Interviewer: The target is a four helix bundle protein from Bacteroidota.

Target sequence: MSTFQHFYDLPVYKTCREFRKNVSSVVNGFLPKTEEYVLKNQLLRSSRSITANIAEGFGRFHHQENIQYCRQARGSLTETMEHVIVAFDEKYISADVLAEFNEQYKSCLKELNLYIKYLKSAKNKDAN

Starting minibinder: SDDDSPSMQEKLRRIAGRAWRQIIDAYKDVDSLSPEAIAERIRAAYAQALELGEQLGVSARRVREAFREVLRAVLRASDNETARAILRRVLREV

Computed backbone of the complex, before any changes:
């Protein structure tokens, strides 16, 4: 399953990268300047952490290290979705925007969970 | 009421949000469709934004301004050169 040569070829990375890019467009297009150092920063930092952690884990020699980075990516994913919900509660984004992010969040979470399951299986084989 | 009333802000948010979703959906196929096909999907999104604005009592001028802001936001966030070229072309047309 994870036989890719580069981290950016991983389906989980591609899916999370698109989510990250969509967050950036919302930050740039919809959030007010009064949120520049609060919600905008929170959204950019947490969404960028998702893909950064996937890439960092991919570069690790041991599967267990990779799994831990992917768990951090999953934590950053849920944190990002919480910041999106805050943006909705503050009336910065519409229900259509929230719904799109909810769909992408679920897709990212599914891909991350599948990748983690693969890595756990790969780790167990190596331990034999 | 004035153009910046809470009711007008909500209407513009809905128009821009739907447009944003349609533009993002169009780019899900950027690697499999021609630049012209993607541009046509974005132009269709603009037409639908104008229709929604009409239904909500929002002037075509305000709809155009909101749609252009969405295009700029997506353009600023895009690192795909083909996508950027398409967005720039449509932005010049709208």
């Amino acid at each position: 399953m994870s036989t890719f040569q580069h981290f950016y070829d991983l389906p989980v990375y591609k899916t999370c990268r698109e989510f990250r890019k969509n967050v950036s467009s919302v930050v740039n297009g919809f959030l007010p300047k009064t949120e520049e150092y609060v919600l905008k920063n929170q959204l950019l930092r947490s969404s960028r952490s998702i893909t950064a952690n996937i890439a960092e884990g991919f570069g690790r020699f041991h599967h267990q290290e990779n799994i831990q980075y992917c768990r951090q990516a999953r934590g950053s994913l849920t944190e990002t979705m919480e910041h999106v919900i805050v943006a909705f509660d503050e009336k910065y984004i519409s229900a259509d925007v929230l719904a799109e992010f909810n769909e992408q969040y679920k897709s990212c979470l599914k891909e991350l969970n599948l990748y983690i399951k693969y890595l756990k299986s790969a780790k167990n084989k190596d331990a034999n | 009421s004035d153009d910046d009333s809470p009711s007008m802000q909500e209407k513009l948010r809905r128009i821009a949000g739907r447009a944003w979703r349609q533009i993002i959906d169009a780019y899900k196929d950027v690697d499999s469709l021609s630049p012209e096909a993607i541009a046509e999907r974005i132009r269709a999104a603009y037409a639908q934004a104008l229709e929604l604005g009409e239904q909500l009592g929002v002037s075509a001028r305000r709809v155009r301004e909101a749609f252009r802001e969405v295009l700029r936001a997506v353009l600023r966030a895009s690192d795909n050169e083909t996508a950027r070229a398409i967005l720039r072309r449509v932005l010049r047309e709208v």

All structures and outcomes here are computed, and none has been checked by experiment.

The first mutant is I24F, on the binder's helix 1, where Ile24 rests against target Asn22. What happens?

Designer: The modelled interaction gets much weaker, and the binder has no reliable placement on the target. A rigid aromatic ring may be too bulky here. The starting design remains the baseline.

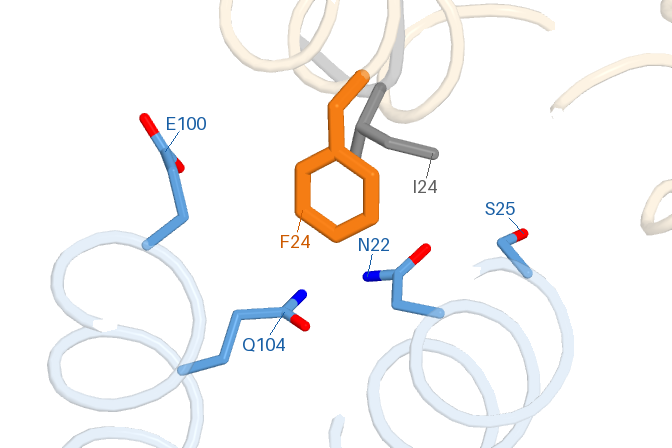
I24F beside target Asn22, Ser25, Glu100 and Gln104, with the old side chain gray, the new one orange and target residues blue. Dashes in these pictures mark polar contacts in a single prediction; the description keeps to bonds found in a majority of the models.

Interviewer: On the same helix, Lys28 forms a salt bridge with target Glu100. What does K28I do?

Designer: It greatly weakens the modelled interaction and leaves the pose uncertain. Isoleucine cannot pair with a carboxylate, so the loss of positive charge probably matters.

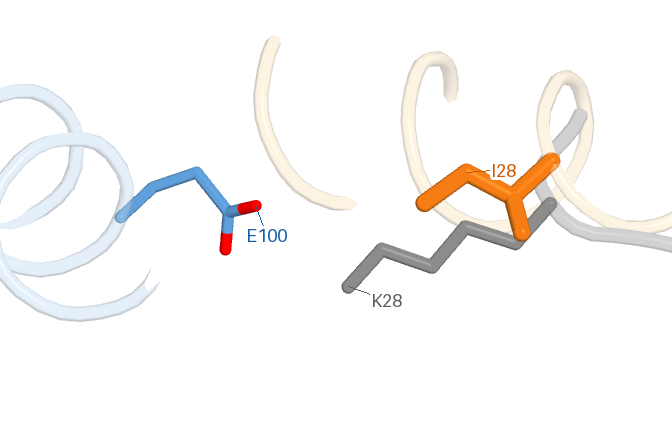
K28I overlaid on the baseline pose, near target Glu100.

Interviewer: R18L/A77G/D79L changes three sites. Arg18 on helix 1 pairs with target Asp96, Ala77 on helix 3 touches target Ser24 and Ser25, and loop residue Asp79 bridges to target Arg17 and Lys21. How does it fare?

Designer: The predicted interaction is far weaker, with no dependable arrangement. The leucines cannot form salt bridges, and glycine may loosen the helix, but these effects cannot be separated.

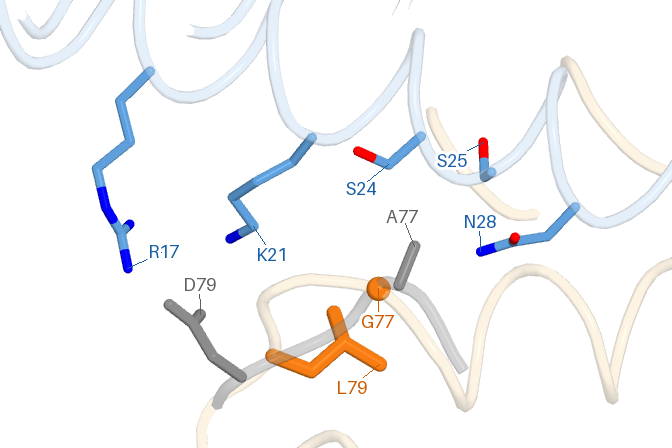
A77G and D79L overlaid on the baseline pose, with target Arg17, Lys21, Ser24 and Ser25.

Interviewer: What about A77N alone, replacing the alanine against those target serines?

Designer: The modelled interaction weakens sharply, and the new contacts are unclear. Asparagine may need more room than the serines leave.

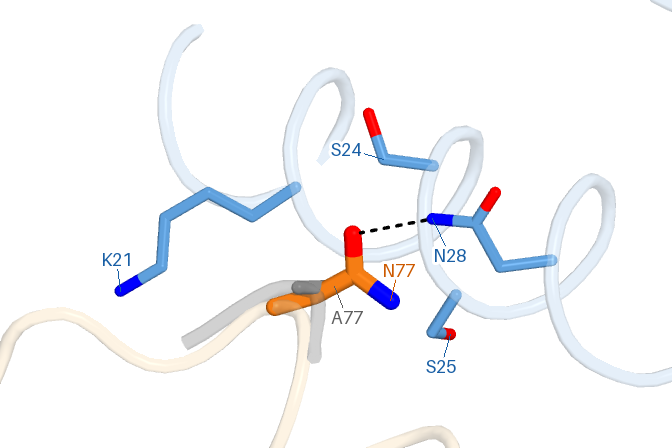
A77N with target Lys21, Ser24, Ser25 and Asn28.

Interviewer: I24H/K28H/A73N alters the contacts with target Asn22 and Glu100, plus helix 3's Ala73, which lies against target Asn28. The result?

Designer: A much weaker modelled interaction, without a trustworthy pose. Histidine is mostly neutral and probably replaces lysine poorly, though any of the three substitutions could contribute.

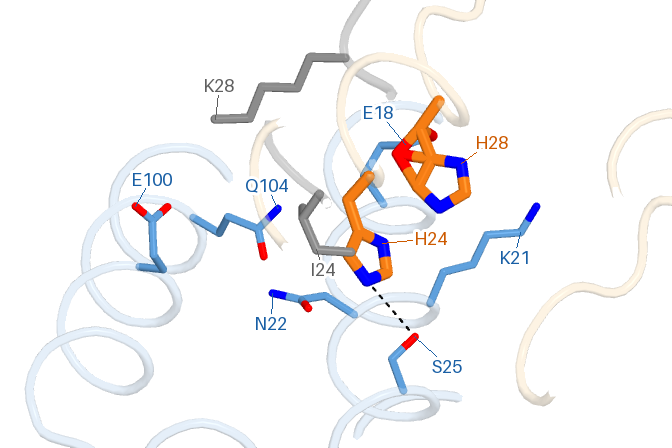
I24H and K28H with target Glu18, Asn22, Glu100 and Gln104.

Interviewer: And A73L by itself, at that contact with target Asn28?

Designer: The predicted interaction becomes far weaker, and the binder's position is unresolved. Alanine lets helices approach closely, and leucine may hold them apart.

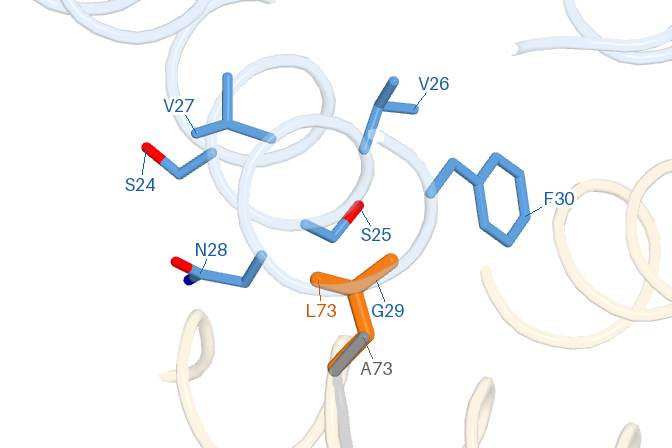
A73L overlaid on the baseline pose, along target Ser24 through Phe30.

Interviewer: Next is R13V/R14Y/V70W. On helix 1, Arg13 hydrogen-bonds to the target's Lys91 backbone and lies along its Lys91, Ile93 and Ser94, while Arg14 grazes that serine. Val70 on helix 3 meets target Phe30.

Designer: The modelled interaction gets much weaker, and no clear complex emerges. Valine's side chain cannot supply arginine's hydrogen bond, and tryptophan may crowd the target's ring, but no single cause is isolated.

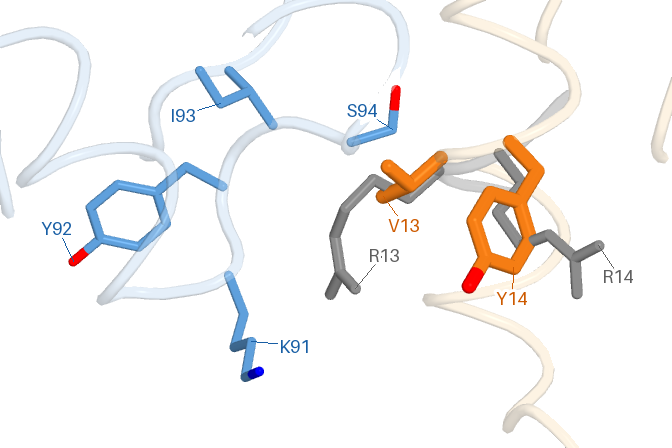
R13V and R14Y overlaid on the baseline pose, beside target Lys91 through Ser94.

Interviewer: How does K28A behave, replacing the lysine paired with target Glu100?

Designer: It leaves the predicted interaction far weaker and the pose in doubt. Alanine and isoleucine both fare badly despite their different sizes, which suggests this baseline needs the charge.

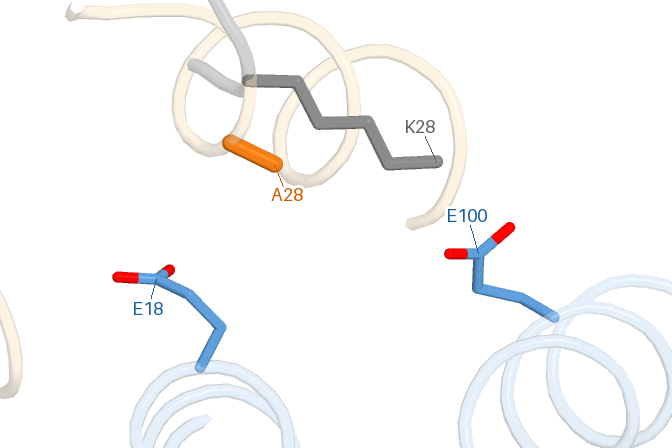
K28A overlaid on the baseline pose, with target Glu18 and Glu100.

Interviewer: R13E/V70F/R76Y changes the contacts with the target's Lys91 loop and Phe30, along with helix 3's Arg76, which leans on target Asn28. What follows?

Designer: A large weakening of the modelled interaction, with no placement to trust. Glutamate cannot donate the hydrogen bond that Arg13 does, although the added rings may share responsibility.

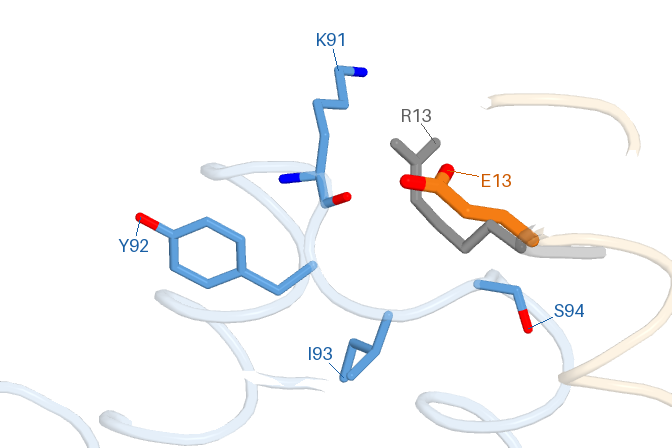
R13E overlaid on the baseline pose, near target Lys91 through Ser94.

Interviewer: Asp25 on helix 1 sits near target Glu100, which is also negative. What does D25R give?

Designer: The modelled interaction gets much stronger. Arg25 lies against target Glu100 and forms salt bridges with it and target Glu103, so repulsion has probably become attraction. Binder Arg21 now touches target Ala99, and binder Ile24 touches target Glu100, while binder Lys28 loses its salt bridge. This mutant becomes the baseline.

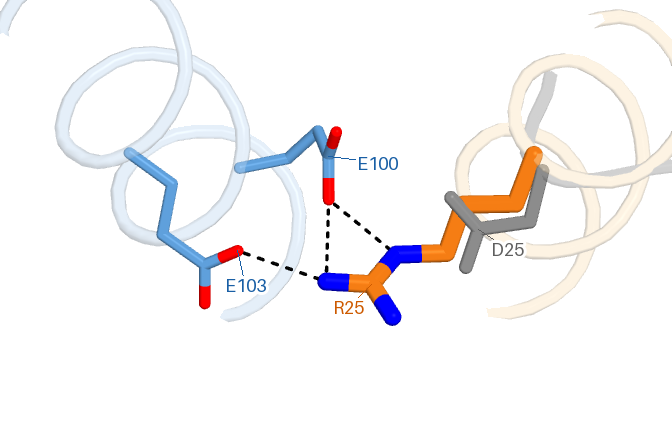
D25R with target Glu100 and Glu103.

Interviewer: Ala16, also on helix 1, sits against target Phe30. How about A16I?

Designer: The predicted interaction is much weaker than the new baseline's, and the docking is unreliable. A branched side chain probably does not fit so near the ring.

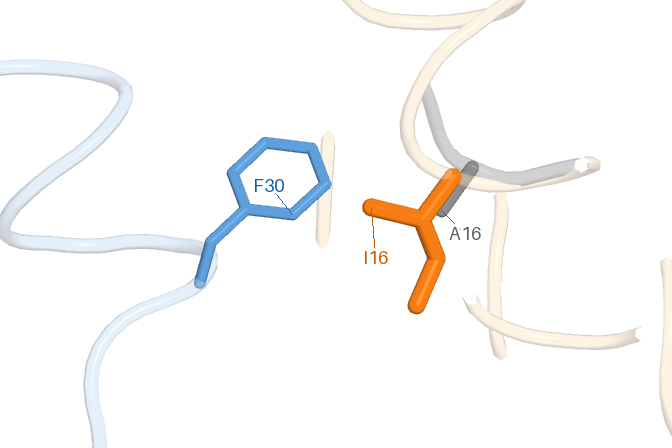
A16I overlaid on the baseline pose, beside target Phe30.

Interviewer: What does R13E do alone, where arginine holds the backbone of target Lys91?

Designer: It is enough to weaken the modelled interaction greatly, leaving no convincing pose. That target loop seems to need arginine's reach, its charge or its hydrogen bond.

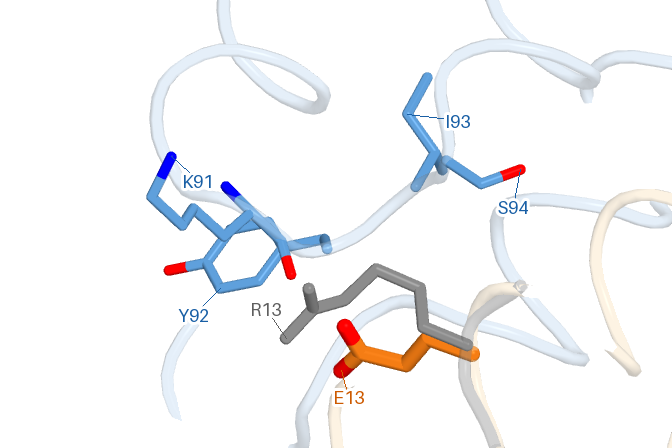
R13E overlaid on the baseline pose, with target Lys91, Tyr92, Ile93 and Ser94.

Interviewer: Binder Ile24 now rests on target Glu100. What happens with I24L?

Designer: The modelled interaction gets far weaker. Leu24 touches target Asn22 instead, and binder Arg21 loses contact with target Ala99. Those small shifts hardly explain so large a drop, but together with I24F, the result suggests that isoleucine's shape matters.

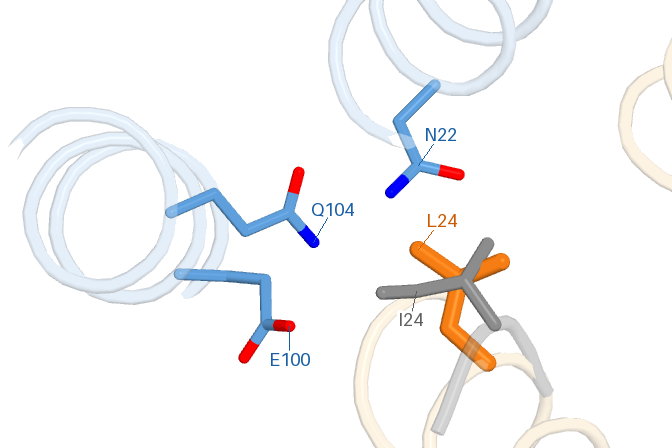
I24L with target Asn22, Glu100 and Gln104.

Interviewer: Ser78, in a binder loop, has no consistent contact with the target. And S78E?

Designer: It strengthens the predicted interaction and joins the baseline. Glu78 forms a salt bridge with target Lys21, which apparently outweighs having negative target Glu18 nearby. Binder Arg76 trades a hydrogen bond to the backbone of target Asn28 for packing against that residue, and binder Arg21 no longer touches target Ala99.

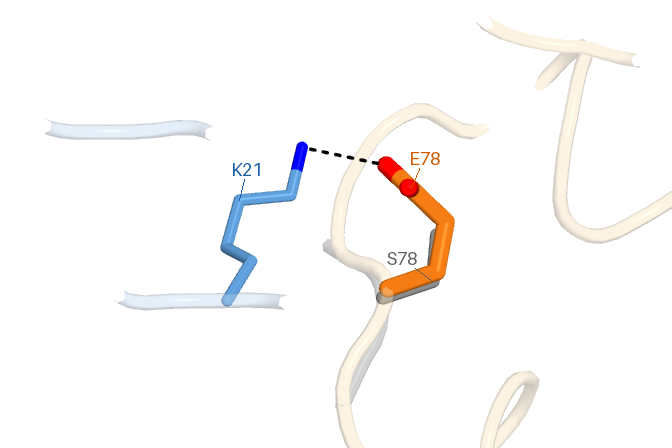
S78E with target Lys21.

Interviewer: Next door, Ala77 still meets target Ser24 and Ser25. What comes of A77K?

Designer: A much weaker modelled interaction, with the binder's placement undetermined. Like asparagine, lysine is probably too large, and its charge may also be unwelcome near target Lys21.

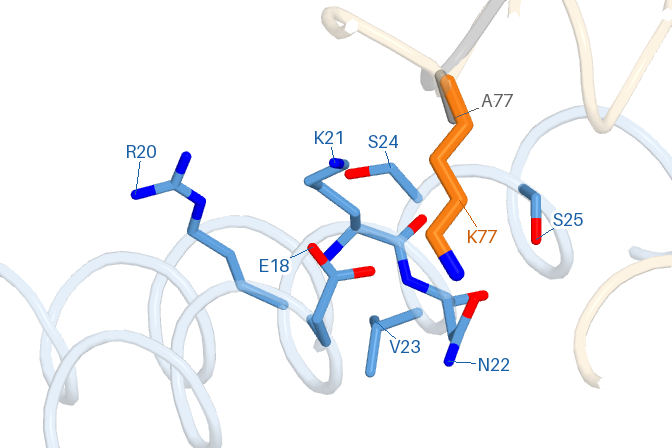
A77K overlaid on the baseline pose, with target Lys21, Ser24 and Ser25.

Interviewer: S7E/E69K/A77S changes that same alanine, plus Ser7 on helix 1 and Glu69 on helix 3, neither in regular contact with the target. How does it compare?

Designer: The modelled interaction gets stronger, and all three substitutions carry forward. Ser77 keeps both serine contacts and adds a hydrogen bond to the backbone of target Ser25. Lys69 just brushes target Gly29, and Glu7 finds no steady partner. A small hydroxyl group fitting a tight space is a plausible reason, but the charge changes could also contribute.

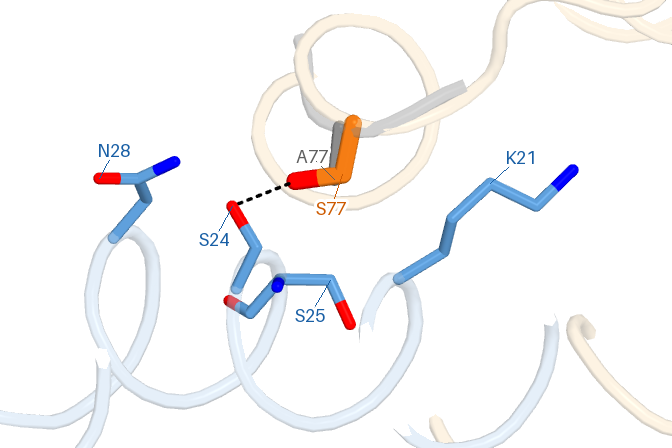
A77S with target Lys21, Ser24, Ser25 and Asn28.

Interviewer: W20F/R25D/E78S reverts the residues bridging to target Glu100, Glu103 and Lys21. It also replaces helix 1's Trp20, which nestles among target Asn22, Val26, Phe30, Val97, Glu100 and Phe101 and hydrogen-bonds to target Ser25. The outcome?

Designer: The predicted interaction weakens greatly. Phe20 keeps the hydrophobic contacts but lacks the hydrogen bond, Asp25 again faces target Glu100, and Ser78 has no lasting contact. Binder Lys28 regains its salt bridge, while binder Ser77 gains a hydrogen bond to target Ser25 and loses touch with target Ser24. The reversions could account for the drop, so the cost of W20F is unknown.

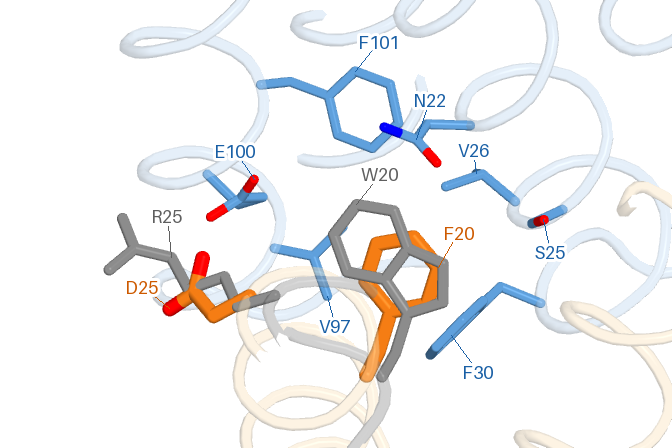
W20F and R25D with target Ser25, Val26, Phe30, Val97, Glu100 and Phe101.

Interviewer: Binder Arg14 lightly touches target Ser94. What does R14E change?

Designer: The modelled interaction stays about the same, so the baseline keeps arginine. Glu14 grazes the same serine, suggesting that charge matters little at this edge.

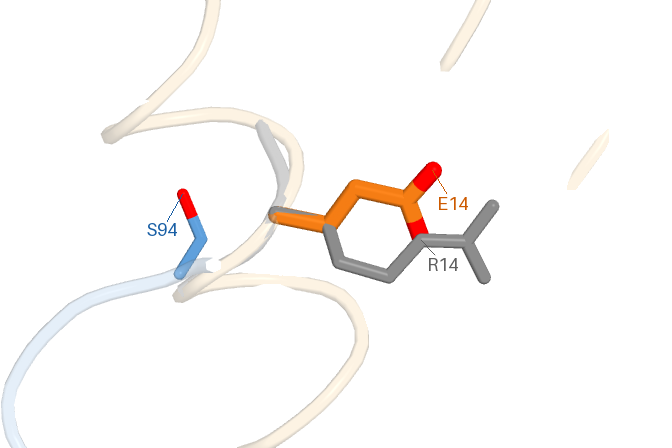
R14E with target Ser94.

Interviewer: Binder Val70 only skims target Phe30 in this baseline. And V70L?

Designer: The modelled interaction gets weaker, so valine stays. Leu70 sits more fully against target Phe30, binder Arg76 regains its hydrogen bond to the backbone of target Asn28, and binder Glu78 is no longer close to target Glu18. These changes look favorable and do not explain the result.

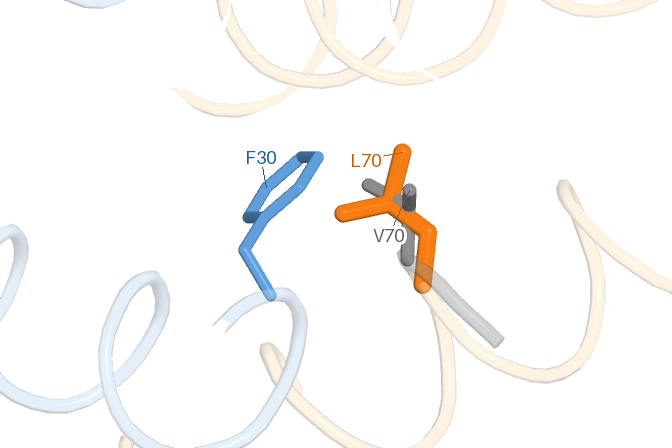
V70L with target Phe30.

Interviewer: Which design comes out best overall?

Designer: The one carrying S7E/D25R/E69K/A77S/S78E. Its modelled interaction is much stronger than the starting design's, and its interface is confidently predicted.

Final sequence: SDDDSPEMQEKLRRIAGRAWRQIIRAYKDVDSLSPEAIAERIRAAYAQALELGEQLGVSARRVREAFRKVLRAVLRSEDNETARAILRRVLREV

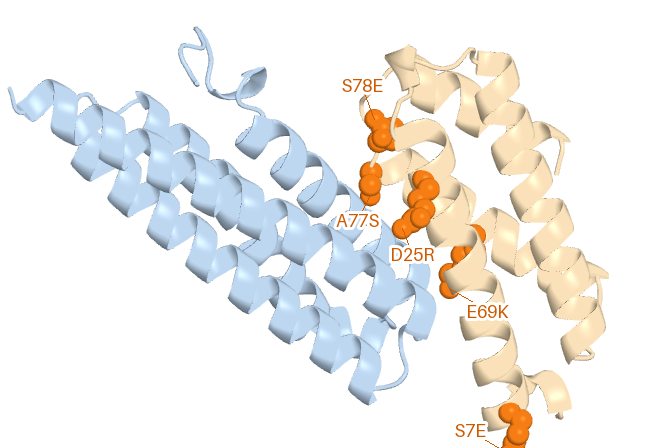
The final complex, with the target pale blue, the binder pale orange and side chains that differ from the start as orange spheres.

Interviewer: So what does this target want from a binder?

Designer: The predictions favor complementary charges around a hydrophobic center. Binder Trp20 occupies that center, against target Val26, Phe30, Val97 and Phe101. Binder Arg18, Arg21 and Arg25 meet the target's acidic Asp96, Glu100 and Glu103, while binder Glu78 and Asp79 face its basic Arg17 and Lys21 patch. Binder Arg13 holds the target's Lys91 backbone.

Elsewhere on the binder, they favor isoleucine at 24, valine at 70 and small side chains at the close contacts: alanine at 16 and 73, and serine or alanine at 77. They disfavor extra bulk at those sites, acidic residues at 13 or 25, and removing Lys28 while position 25 is still acidic.